# Reading a minibinder interface on UspA, swap by swap

The target is the universal stress protein UspA from Methanobacterium.

Target sequence: MVEKMLLATDNSKQAEKAGGEAISMASLGGTIIVLYVIDADYLNALPQQDLRDQLNENLKKEGKEAVEKFKKRIEEEQCAGTCPNVNIVTMIKEGRPADIIIKTAEEEGVDQIVLGKSGKHGIEKFLIGSTADRVVRKAKIPVNVVS

Starting binder sequence: EDYLFVFRDDKTDDLYVLRGEKEDGKYRLYFYNYDDIDKDSIVLIAEGLDNKDLYEAIFAEFEARR

Predicted structure:
Amino acid sequence: MVEKMLLATDNSKQAEKAGGEAISMASLGGTIIVLYVIDADYLNALPQQDLRDQLNENLKKEGKEAVEKFKKRIEEEQCAGTCPNVNIVTMIKEGRPADIIIKTAEEEGVDQIVLGKSGKHGIEKFLIGSTADRVVRKAKIPVNVVS
Amino acid sequence: EDYLFVFRDDKTDDLYVLRGEKEDGKYRLYFYNYDDIDKDSIVLIAEGLDNKDLYEAIFAEFEARR
Repeated sequence: MVEKMLLATDNSKQAEKAGGEAISMASLGGTIIVLYVIDADYLNALPQQDLRDQLNENLKKEGKEAVEKFKKRIEEEQCAGTCPNVNIVTMIKEGRPADIIIKTAEEEGVDQIVLGKSGKHGIEKFLIGSTADRVVRKAKIPVNVVS
Repeated sequence: EDYLFVFRDDKTDDLYVLRGEKEDGKYRLYFYNYDDIDKDSIVLIAEGLDNKDLYEAIFAEFEARR
């Protein structure tokens, strides 16, 4: 199926579902890169450097917990206690999410990007979130958006 | 539950979607242009697919259009 994929997560339930689909698509011995992006615009909304630094540290901690929770879930639910034939790599980066996702996918040479749909529920079934739309339009590889 | 596989046609730069849509525990697979939201151009590829069959059908359609 897919040898190397980038899963972008924001620690939402939609990101968790996208992670389950990524595992289902992964080849034996394949790699899943789990990427958490700290949104730089969110950090810059705070006026003071001390507050931005503290928020950044909290978001880094949240990112570590999110990717570790995802890795543990894969090990418990998709594999019999361990996931011996899927390599999981975790990354935390800062910037504009769509740009970082595309840049990371290119730098790591992934075959596919996997995203969860954001919380635009109850709208037209063909609508996706702004980050997903920007990734789809800019990516040079297939993008899987999971709802 | 929806599964959208979006890819670009290298020759035309068009974005296409292979959409798996779950109905009564099985998937229907549609094909359309990402920017064409009118249903007149949406093509039903297959229906009654389980999860494994859905992924195989998506891959087959993608490979055929590469």

All structures and binding effects described here are computed, and however plausible they look, they are predictions, not measurements.

## 1. Positions 8 and 55

How does the p.Arg8Glu + p.Tyr55Phe mutant compare with the reference, here the starting binder, in its affinity for the target?

It is predicted to fall far short, so the reference stays. In the reference, the binder's Arg8, on the first strand, hydrogen-bonds through its side chain to the backbone of the target's Arg137. Tyr55, on the helix, hydrogen-bonds to the target's Glu21 and packs against Ser24 and Met25. With both swaps, the model finds no dependable placement for the binder. Glu8 would bring a negative charge where a positive one had been, which may contribute, but the two effects cannot be separated.

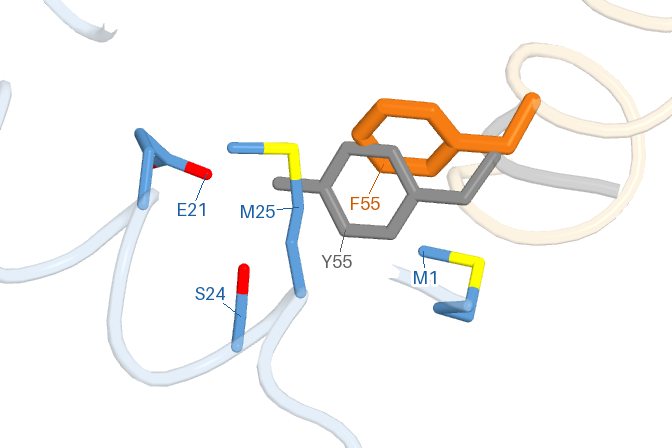
Close-up of p.Tyr55Phe, with the old side chain in gray, the new one in orange and the target's Met1, Glu21, Ser24 and Met25 in blue. The close-ups each come from a single predicted structure, whose polar contacts are dashed; some don't hold up in repeat predictions, and the text doesn't count them.

## 2. Positions 1, 2, 3 and 39

Suppose the reference acquires p.Glu1Asp + p.Asp2Asn + p.Tyr3Ile + p.Lys39Pro. Which way would binding move?

Upward, by a plain margin, according to the prediction; this mutant becomes the reference. Tyr3 had hydrogen-bonded to the target's Asn144 and packed on Asn144 and Val146. Ile3 packs on Glu21 instead, while the binder's Tyr55 gains a hydrogen bond to Asn144. Asn2 keeps the strand-to-strand backbone pairing with Ser147 and adds another hydrogen bond from its backbone. Residue 1 stays at the margin of the interface, and loop residue 39 has no steady contact before or after. Perhaps the smaller Ile3 leaves Tyr55 room to reach Asn144, but the four swaps share the credit.

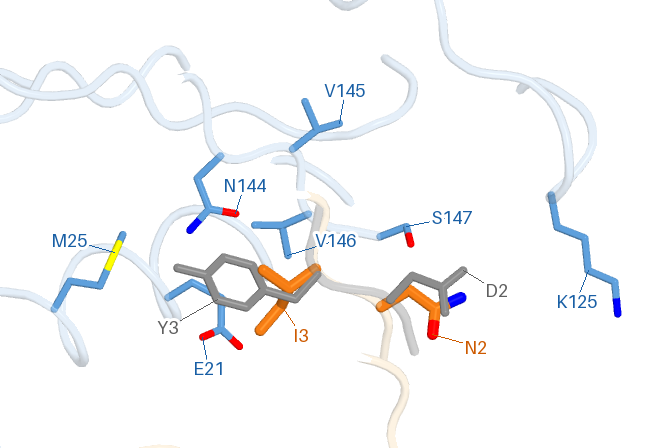
Close-up of p.Tyr3Ile and p.Asp2Asn, with the target's Glu21, Met25, Lys125, Asn144, Val145, Val146 and Ser147.

## 3. Positions 4, 5, 7 and 51

Is the p.Leu4Phe + p.Phe5Glu + p.Phe7Trp + p.Asn51Arg mutant a weaker or stronger partner for the target?

Much weaker, the prediction suggests, and the reference is kept. On its first strand, Leu4 pairs backbone to backbone with the target's Val145, Phe5 packs on Gln112 and Pro142, and Phe7 also packs on Pro142. On the helix, Asn51 hydrogen-bonds to Glu21. None of these contacts can be traced in the mutant, whose modelled position is unreliable. A charged Glu5 probably suits the Pro142 surface less well than an aromatic ring, though three other swaps came with it.

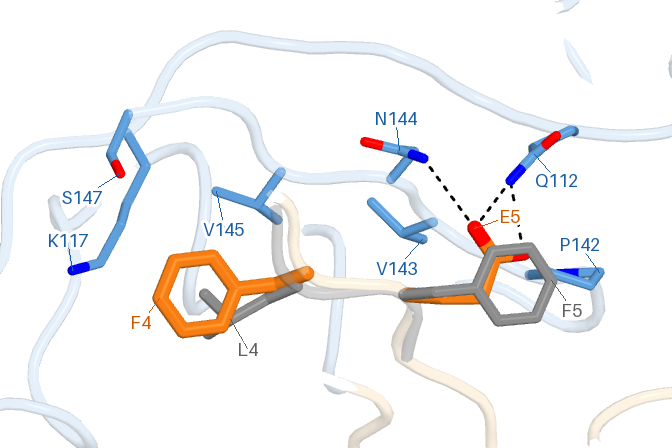
Close-up of p.Leu4Phe and p.Phe5Glu, with the target's Gln112, Lys117, Pro142, Val143, Asn144, Val145 and Ser147.

## 4. Positions 4, 6 and 51

What would p.Leu4Met + p.Val6Met + p.Asn51Leu do to target engagement?

Probably weaken it greatly, so the reference is unchanged. Both methionines keep their strands' backbone pairing, Met4 with the target's Val145 and Met6 with Val143. Met4 also packs on Ile128, and Met6 still packs on Val136. Leu51, whose side chain cannot hydrogen-bond, loses Asn51's link to Glu21 and only grazes the surface. Nearby, Leu15 and Tyr34 each give up a packing contact, while Arg8 gains one on Arg137. These losses look modest beside so large a predicted drop, which the contacts do not fully explain.

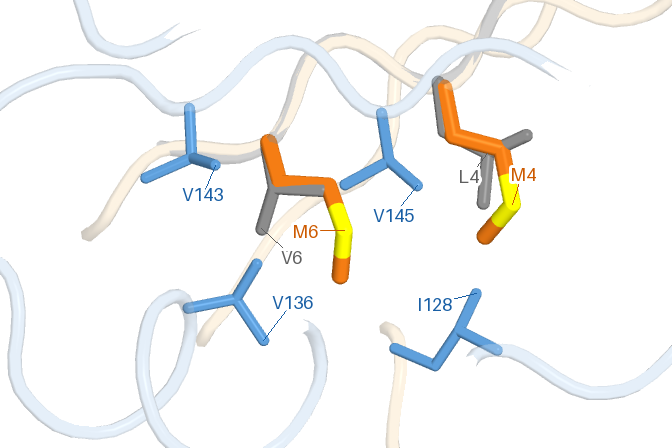
Close-up of p.Val6Met and p.Leu4Met, with the target's Ile128, Val136, Val143 and Val145.

## 5. Positions 1 and 35

Does p.Asp1Leu + p.Asp35Thr make the association between binder and target less stable?

Yes, it is predicted to be less stable, and the reference stands. Leu1 now packs on the target's Lys17, which Asp1 had only brushed. In the loop, however, Asp35 had formed a salt bridge with Arg137, and Thr35 makes no steady contact. Tyr34 also stops packing on Arg137, and Tyr55 loses its hydrogen bond to Asn144. The likeliest reason is the missing negative charge opposite Arg137, although Leu1 cannot be ruled out.

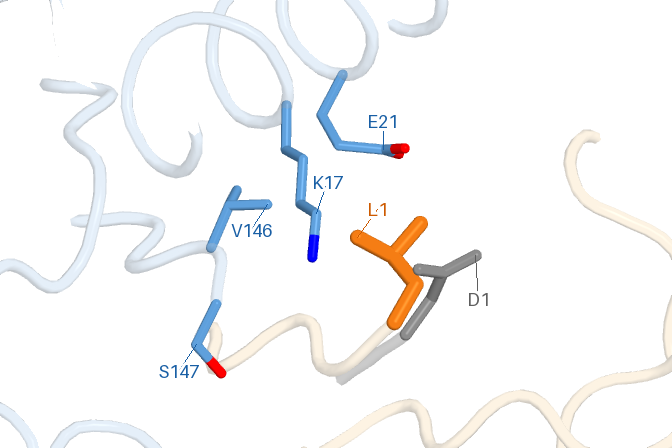
Close-up of p.Asp1Leu, with the target's Lys17, Glu21, Val146 and Ser147.

## 6. Positions 2, 6, 7 and 15

How does the p.Asn2Lys + p.Val6Ile + p.Phe7Thr + p.Leu15Ala mutant compare with the reference in affinity?

It falls far short in the prediction, and nothing is carried forward. The reference has Asn2 bonded to Ser147 through its backbone, Val6 paired with Val143 and packed on Val136, Phe7 on Pro142, and Leu15, from the second strand, on Val136 and Arg137. The mutant has no trustworthy modelled arrangement in which to look for replacements. Ala15 and Thr7 are both smaller than the residues they replace, so lost packing is a reasonable suspicion.

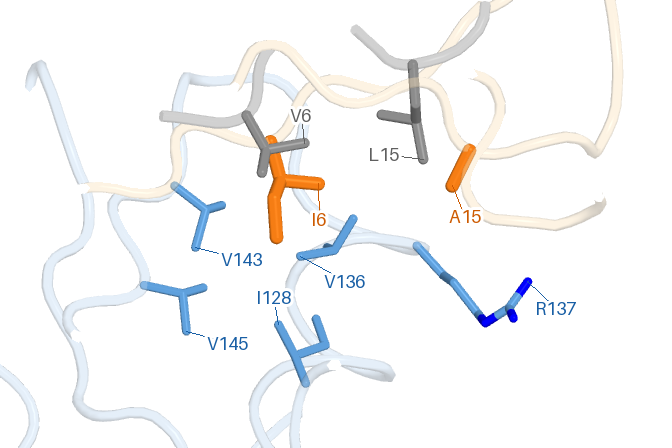
Close-up of p.Val6Ile and p.Leu15Ala, with the target's Ile128, Val136, Arg137, Val143 and Val145.

## 7. Positions 2 and 4

If the reference takes on p.Asn2Met + p.Leu4Glu, which direction would binding move?

Downward, most likely, and the reference remains. Glu4 gains a salt bridge with the target's Lys117 and keeps the backbone pairing with Val145. Met2, though, loses both backbone hydrogen bonds to Ser147. Ile3 no longer packs on Glu21, Phe5 shifts from Pro142 to Asn144, and Tyr55 drops its bond to Asn144. The new charge pair apparently does not make up for these losses.

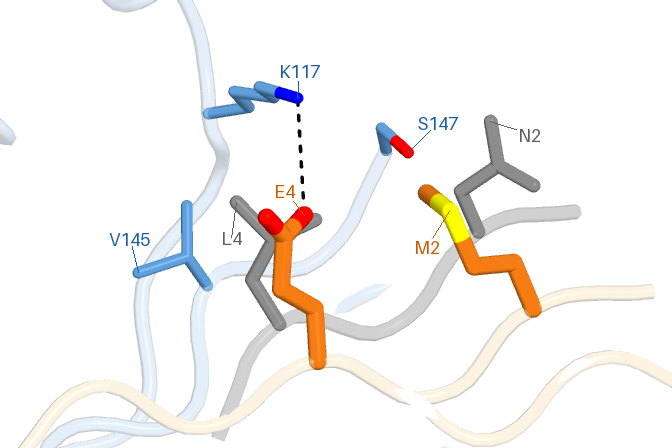
Close-up of p.Leu4Glu and p.Asn2Met, with the target's Lys117, Val145 and Ser147.

## 8. Positions 3, 15, 59 and 62

Is the p.Ile3Glu + p.Leu15Met + p.Phe59Asp + p.Phe62Pro mutant a weaker or stronger partner?

Far weaker, by prediction, so the reference holds. Ile3 had packed on the target's Glu21, Leu15 on Val136 and Arg137, and the helix residues Phe59 and Phe62 on Val2 and Pro142. The mutant's placement on the target is too uncertain to read contacts from. Glu3 would put a second negative charge near Glu21, a probable source of repulsion, but it is one swap among four.

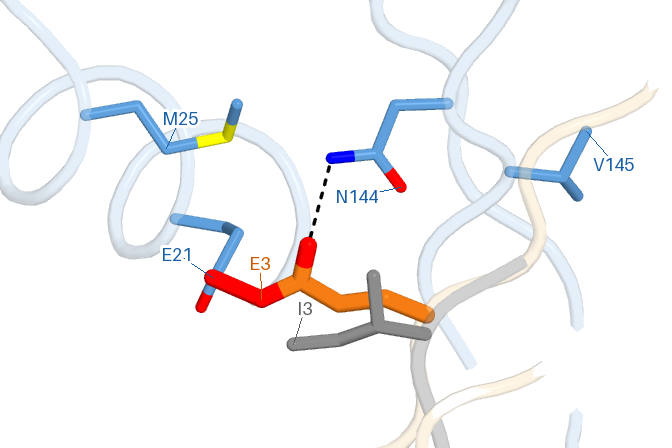
Close-up of p.Ile3Glu, with the target's Glu21, Met25, Asn144 and Val145.

## 9. Positions 1, 4, 5 and 15

Predict the consequence of p.Asp1Gly + p.Leu4Gln + p.Phe5Trp + p.Leu15Tyr for target engagement.

Probably much weaker engagement; the reference is retained. Three of the swapped residues had clear roles: Leu4 paired with the target's Val145, Phe5 packed on Gln112 and Pro142, and Leu15 packed on Val136 and Arg137. Asp1 contributed little. Again the modelled complex is not settled enough to show what replaces them. Trp5 and Tyr15 are both bulkier than their predecessors and may fit poorly, but no single swap can be blamed.

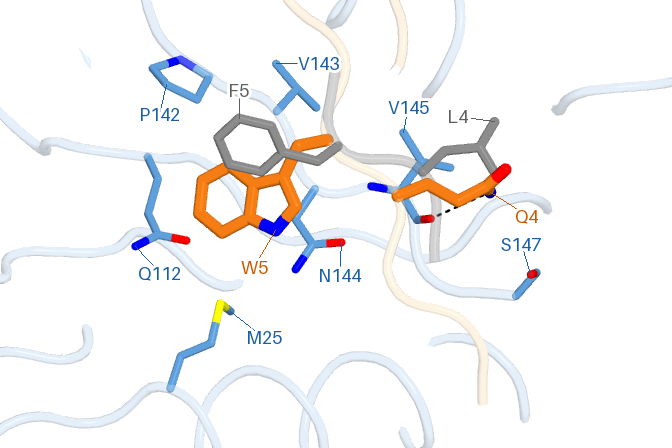
Close-up of p.Phe5Trp and p.Leu4Gln, with the target's Met25, Gln112, Pro142, Val143, Asn144, Val145 and Ser147.

## 10. Positions 6 and 51

Does p.Val6Tyr + p.Asn51Tyr make the association less stable?

Yes, less stable in the prediction, and the reference is kept. Individually, both tyrosines look busy. Tyr6 keeps its backbone pairing with Val143 and packs on the target's Val136 and Val145, while Tyr51 bonds to and packs on Glu21 and Ser24. Yet Tyr34 loses its packing on Val136, and Phe59 loses Val2. The larger side chains may be crowding their neighbours, so that added contacts bring no predicted gain.

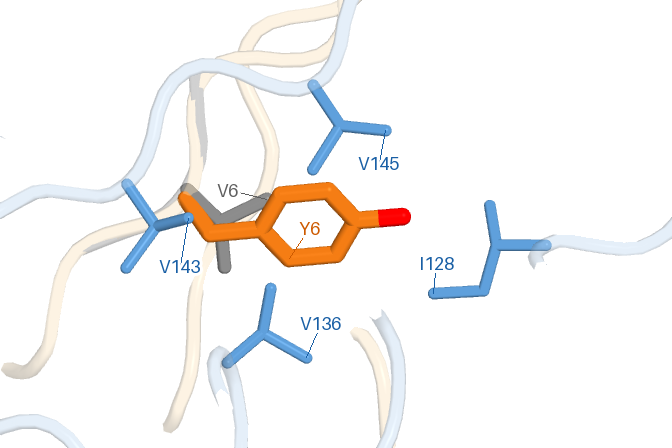
Close-up of p.Val6Tyr, with the target's Ile128, Val136, Val143 and Val145.

## 11. Positions 3, 4 and 27

How does the p.Ile3Thr + p.Leu4Ile + p.Tyr27His mutant compare with the reference in affinity?

It is predicted to fall far short, leaving the reference in place. Ile4 keeps the backbone pairing with the target's Val145 and now packs on it too. Thr3, smaller and more polar than Ile3, loses the contact with Glu21, a likely part of the problem. Asn2 loses its backbone pairing with Ser147, Phe5 leaves Pro142 for Asn144, and Tyr55 loses Asn144. On the third strand, residue 27 was marginal already.

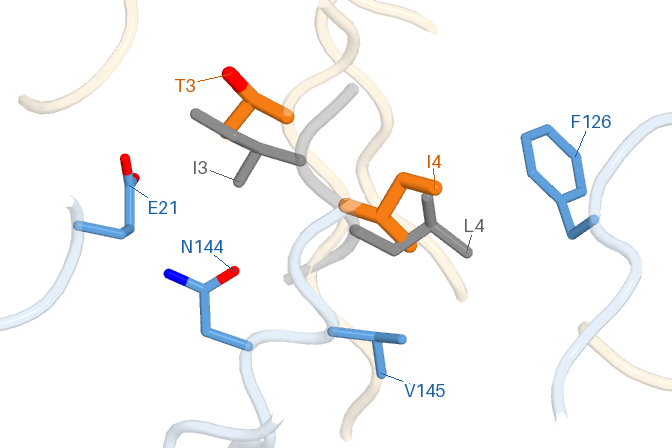
Close-up of p.Leu4Ile and p.Ile3Thr, with the target's Glu21, Phe126, Asn144 and Val145.

## 12. Positions 8, 35 and 62

Suppose the reference acquires p.Arg8Ile + p.Asp35Asn + p.Phe62His. Which way would binding move?

Downward, most likely, so the reference does not change. Ile8 packs on the target's Val136 and Arg137 but cannot replace Arg8's side-chain hydrogen bond to the Arg137 backbone. Asn35, being uncharged, loses the salt bridge with Arg137. Tyr34 lets go of Asp133, Val136 and Arg137. His62 still packs on Pro142, and a new salt bridge joins the binder's Asp13 to Lys140. The lost polar and charged links plausibly outweigh these gains.

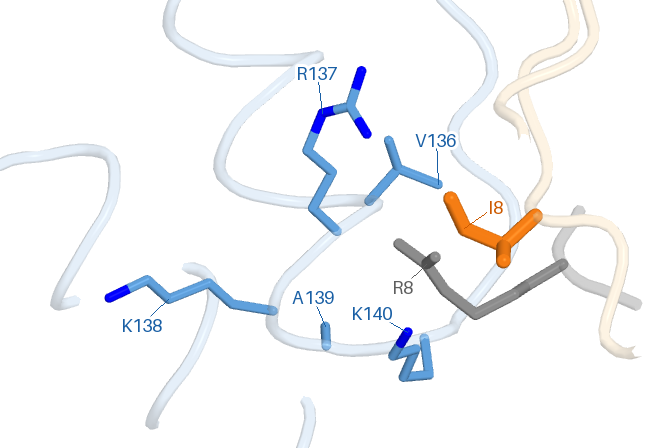
Close-up of p.Arg8Ile, with the target's Val136, Arg137, Lys138, Ala139 and Lys140.

## 13. Positions 1 and 4

Is the p.Asp1Gln + p.Leu4Ile mutant a weaker or stronger partner for the target?

Much weaker, it appears from the prediction, and the reference survives. The contacts alone suggest otherwise: Gln1 gains a hydrogen bond to the target's Glu21, and Ile4 keeps its pairing with Val145 while packing on it. Nothing listed as lost accounts for the fall, so the cause is best left open.

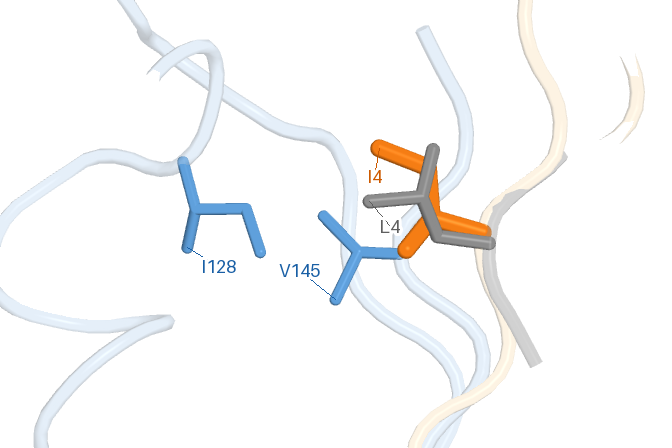
Close-up of p.Leu4Ile, with the target's Ile128 and Val145.

## 14. Positions 4 and 55

What would p.Leu4Glu + p.Tyr55Phe do to target engagement?

Probably weaken it greatly; the reference stays. Glu4 again forms a salt bridge with the target's Lys117 and keeps its backbone pairing, and Asp1 packs on Lys17. Phe55 still packs on Glu21 and Met25, but without tyrosine's hydroxyl it loses the hydrogen bonds to Glu21 and Asn144. That loss is a likely contributor, though Glu4 came along with it.

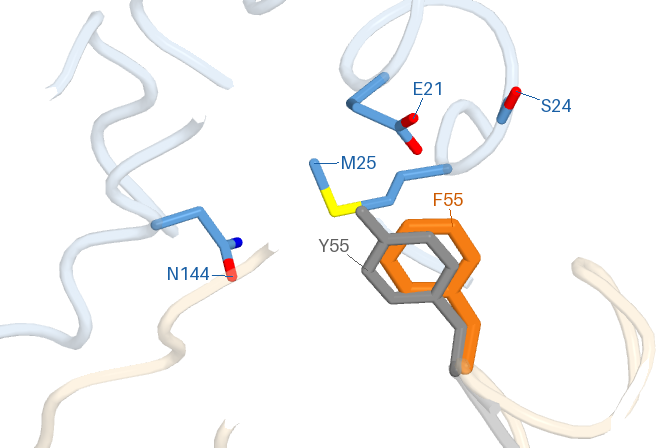
Close-up of p.Tyr55Phe, with the target's Glu21, Ser24, Met25 and Asn144.

## 15. Positions 3, 6, 34 and 59

Does p.Ile3Tyr + p.Val6Tyr + p.Tyr34His + p.Phe59Ser make the association less stable?

Yes, far less stable by prediction, and the reference is unchanged. It had Ile3 on the target's Glu21, Val6 paired with Val143 and packed on Val136, and Phe59 on Val2. From its loop, Tyr34 bonded to Asp133 and packed on Val136 and Arg137. The model cannot place the mutant reliably. Ser59 is too small and polar to replace Phe59's packing, which may matter, but four swaps are entangled here.

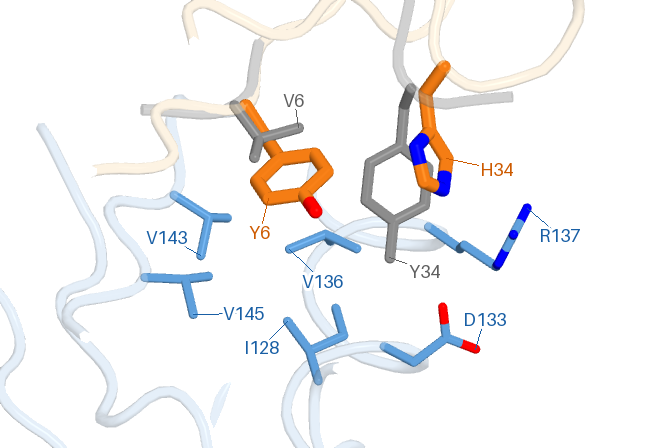
Close-up of p.Val6Tyr and p.Tyr34His, with the target's Ile128, Asp133, Val136, Arg137, Val143 and Val145.

## 16. Positions 42 and 62

How does the p.Ile42Arg + p.Phe62Tyr mutant compare with the reference in affinity?

It is predicted to outperform the reference plainly, and it takes over that role. Tyr62, on the helix, packs on the target's Pro142 just as Phe62 did, which fits its retained aromatic ring. Residue 42 lies in a loop without steady target contact, before or after. The contacts therefore show what is preserved, not where the improvement comes from.

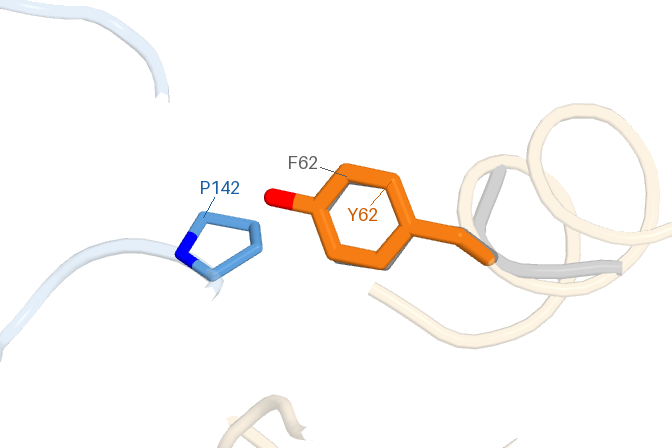
Close-up of p.Phe62Tyr, with the target's Pro142.

## 17. Positions 4, 9 and 16

If the reference takes on p.Leu4Ile + p.Asp9Ser + p.Tyr16Lys, which direction would binding move?

Upward, most likely, by a plain margin, and the mutant becomes the reference. Ile4 keeps the backbone pairing with the target's Val145 and adds packing on it, a sensible match of two greasy side chains. Leu15 gains packing on Val136. In exchange, Asp1 loses a salt bridge with Lys17, and Asn2 loses its extra backbone bond to Ser147. Residues 9 and 16 touch nothing steadily. Ile4 also appeared in two mutants predicted to be far weaker, so its value seems to depend on its company.

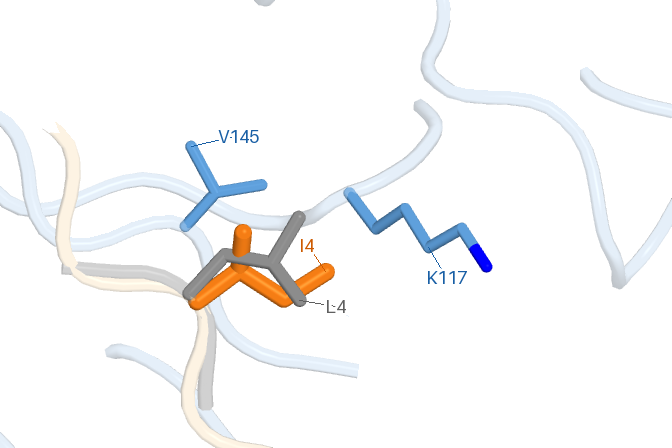
Close-up of p.Leu4Ile, with the target's Lys117 and Val145.

## The overall best

This last mutant is the best design overall, predicted to bind far better than the starting binder.

Final binder sequence: DNIIFVFRSDKTDDLKVLRGEKEDGKYRLYFYNYDDIDPDSRVLIAEGLDNKDLYEAIFAEYEARR

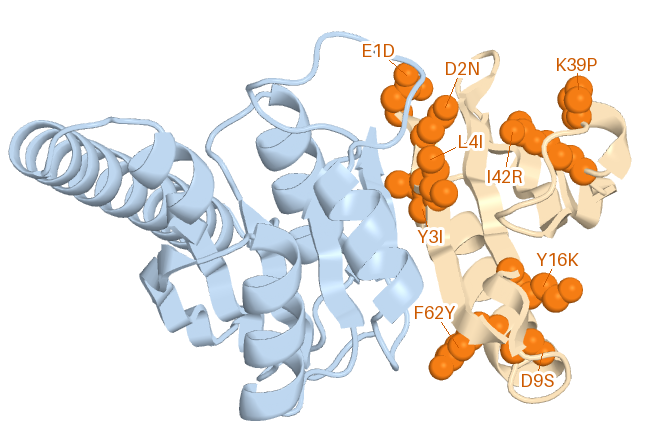
The whole final complex, with the target in pale blue, the binder in pale orange and the side chains that differ from the start shown as orange spheres.

## What this target wants from a binder

The predictions favor a first strand that pairs through its backbone with the target's Val143, Val145 and Ser147. Along it, position 3 does best as isoleucine; glutamate, threonine and tyrosine all appeared in losing mutants. Position 4 accepts isoleucine in the best design, and a salt bridge from glutamate there never brought a predicted gain. Valine is the safest choice at position 6, since isoleucine, methionine and tyrosine each came with losses.

Around Pro142, keep aromatic rings at positions 5, 7 and 62, with tyrosine favored at 62. Keep Leu15 for Val136 and Arg137.

The polar anchors deserve equal care: Arg8 for the Arg137 backbone, Asp35 for the Arg137 charge, Tyr34 for Asp133, and Tyr55, hydroxyl included, for Glu21. Every mutant that altered one of them was predicted to be weaker, though always with other swaps alongside.

Avoid extra negative charge near Glu21, and do not judge a swap by its new contacts alone: several mutants gained contacts and were still predicted to be weaker. Because most swaps were tried in groups, these are leanings, not rules.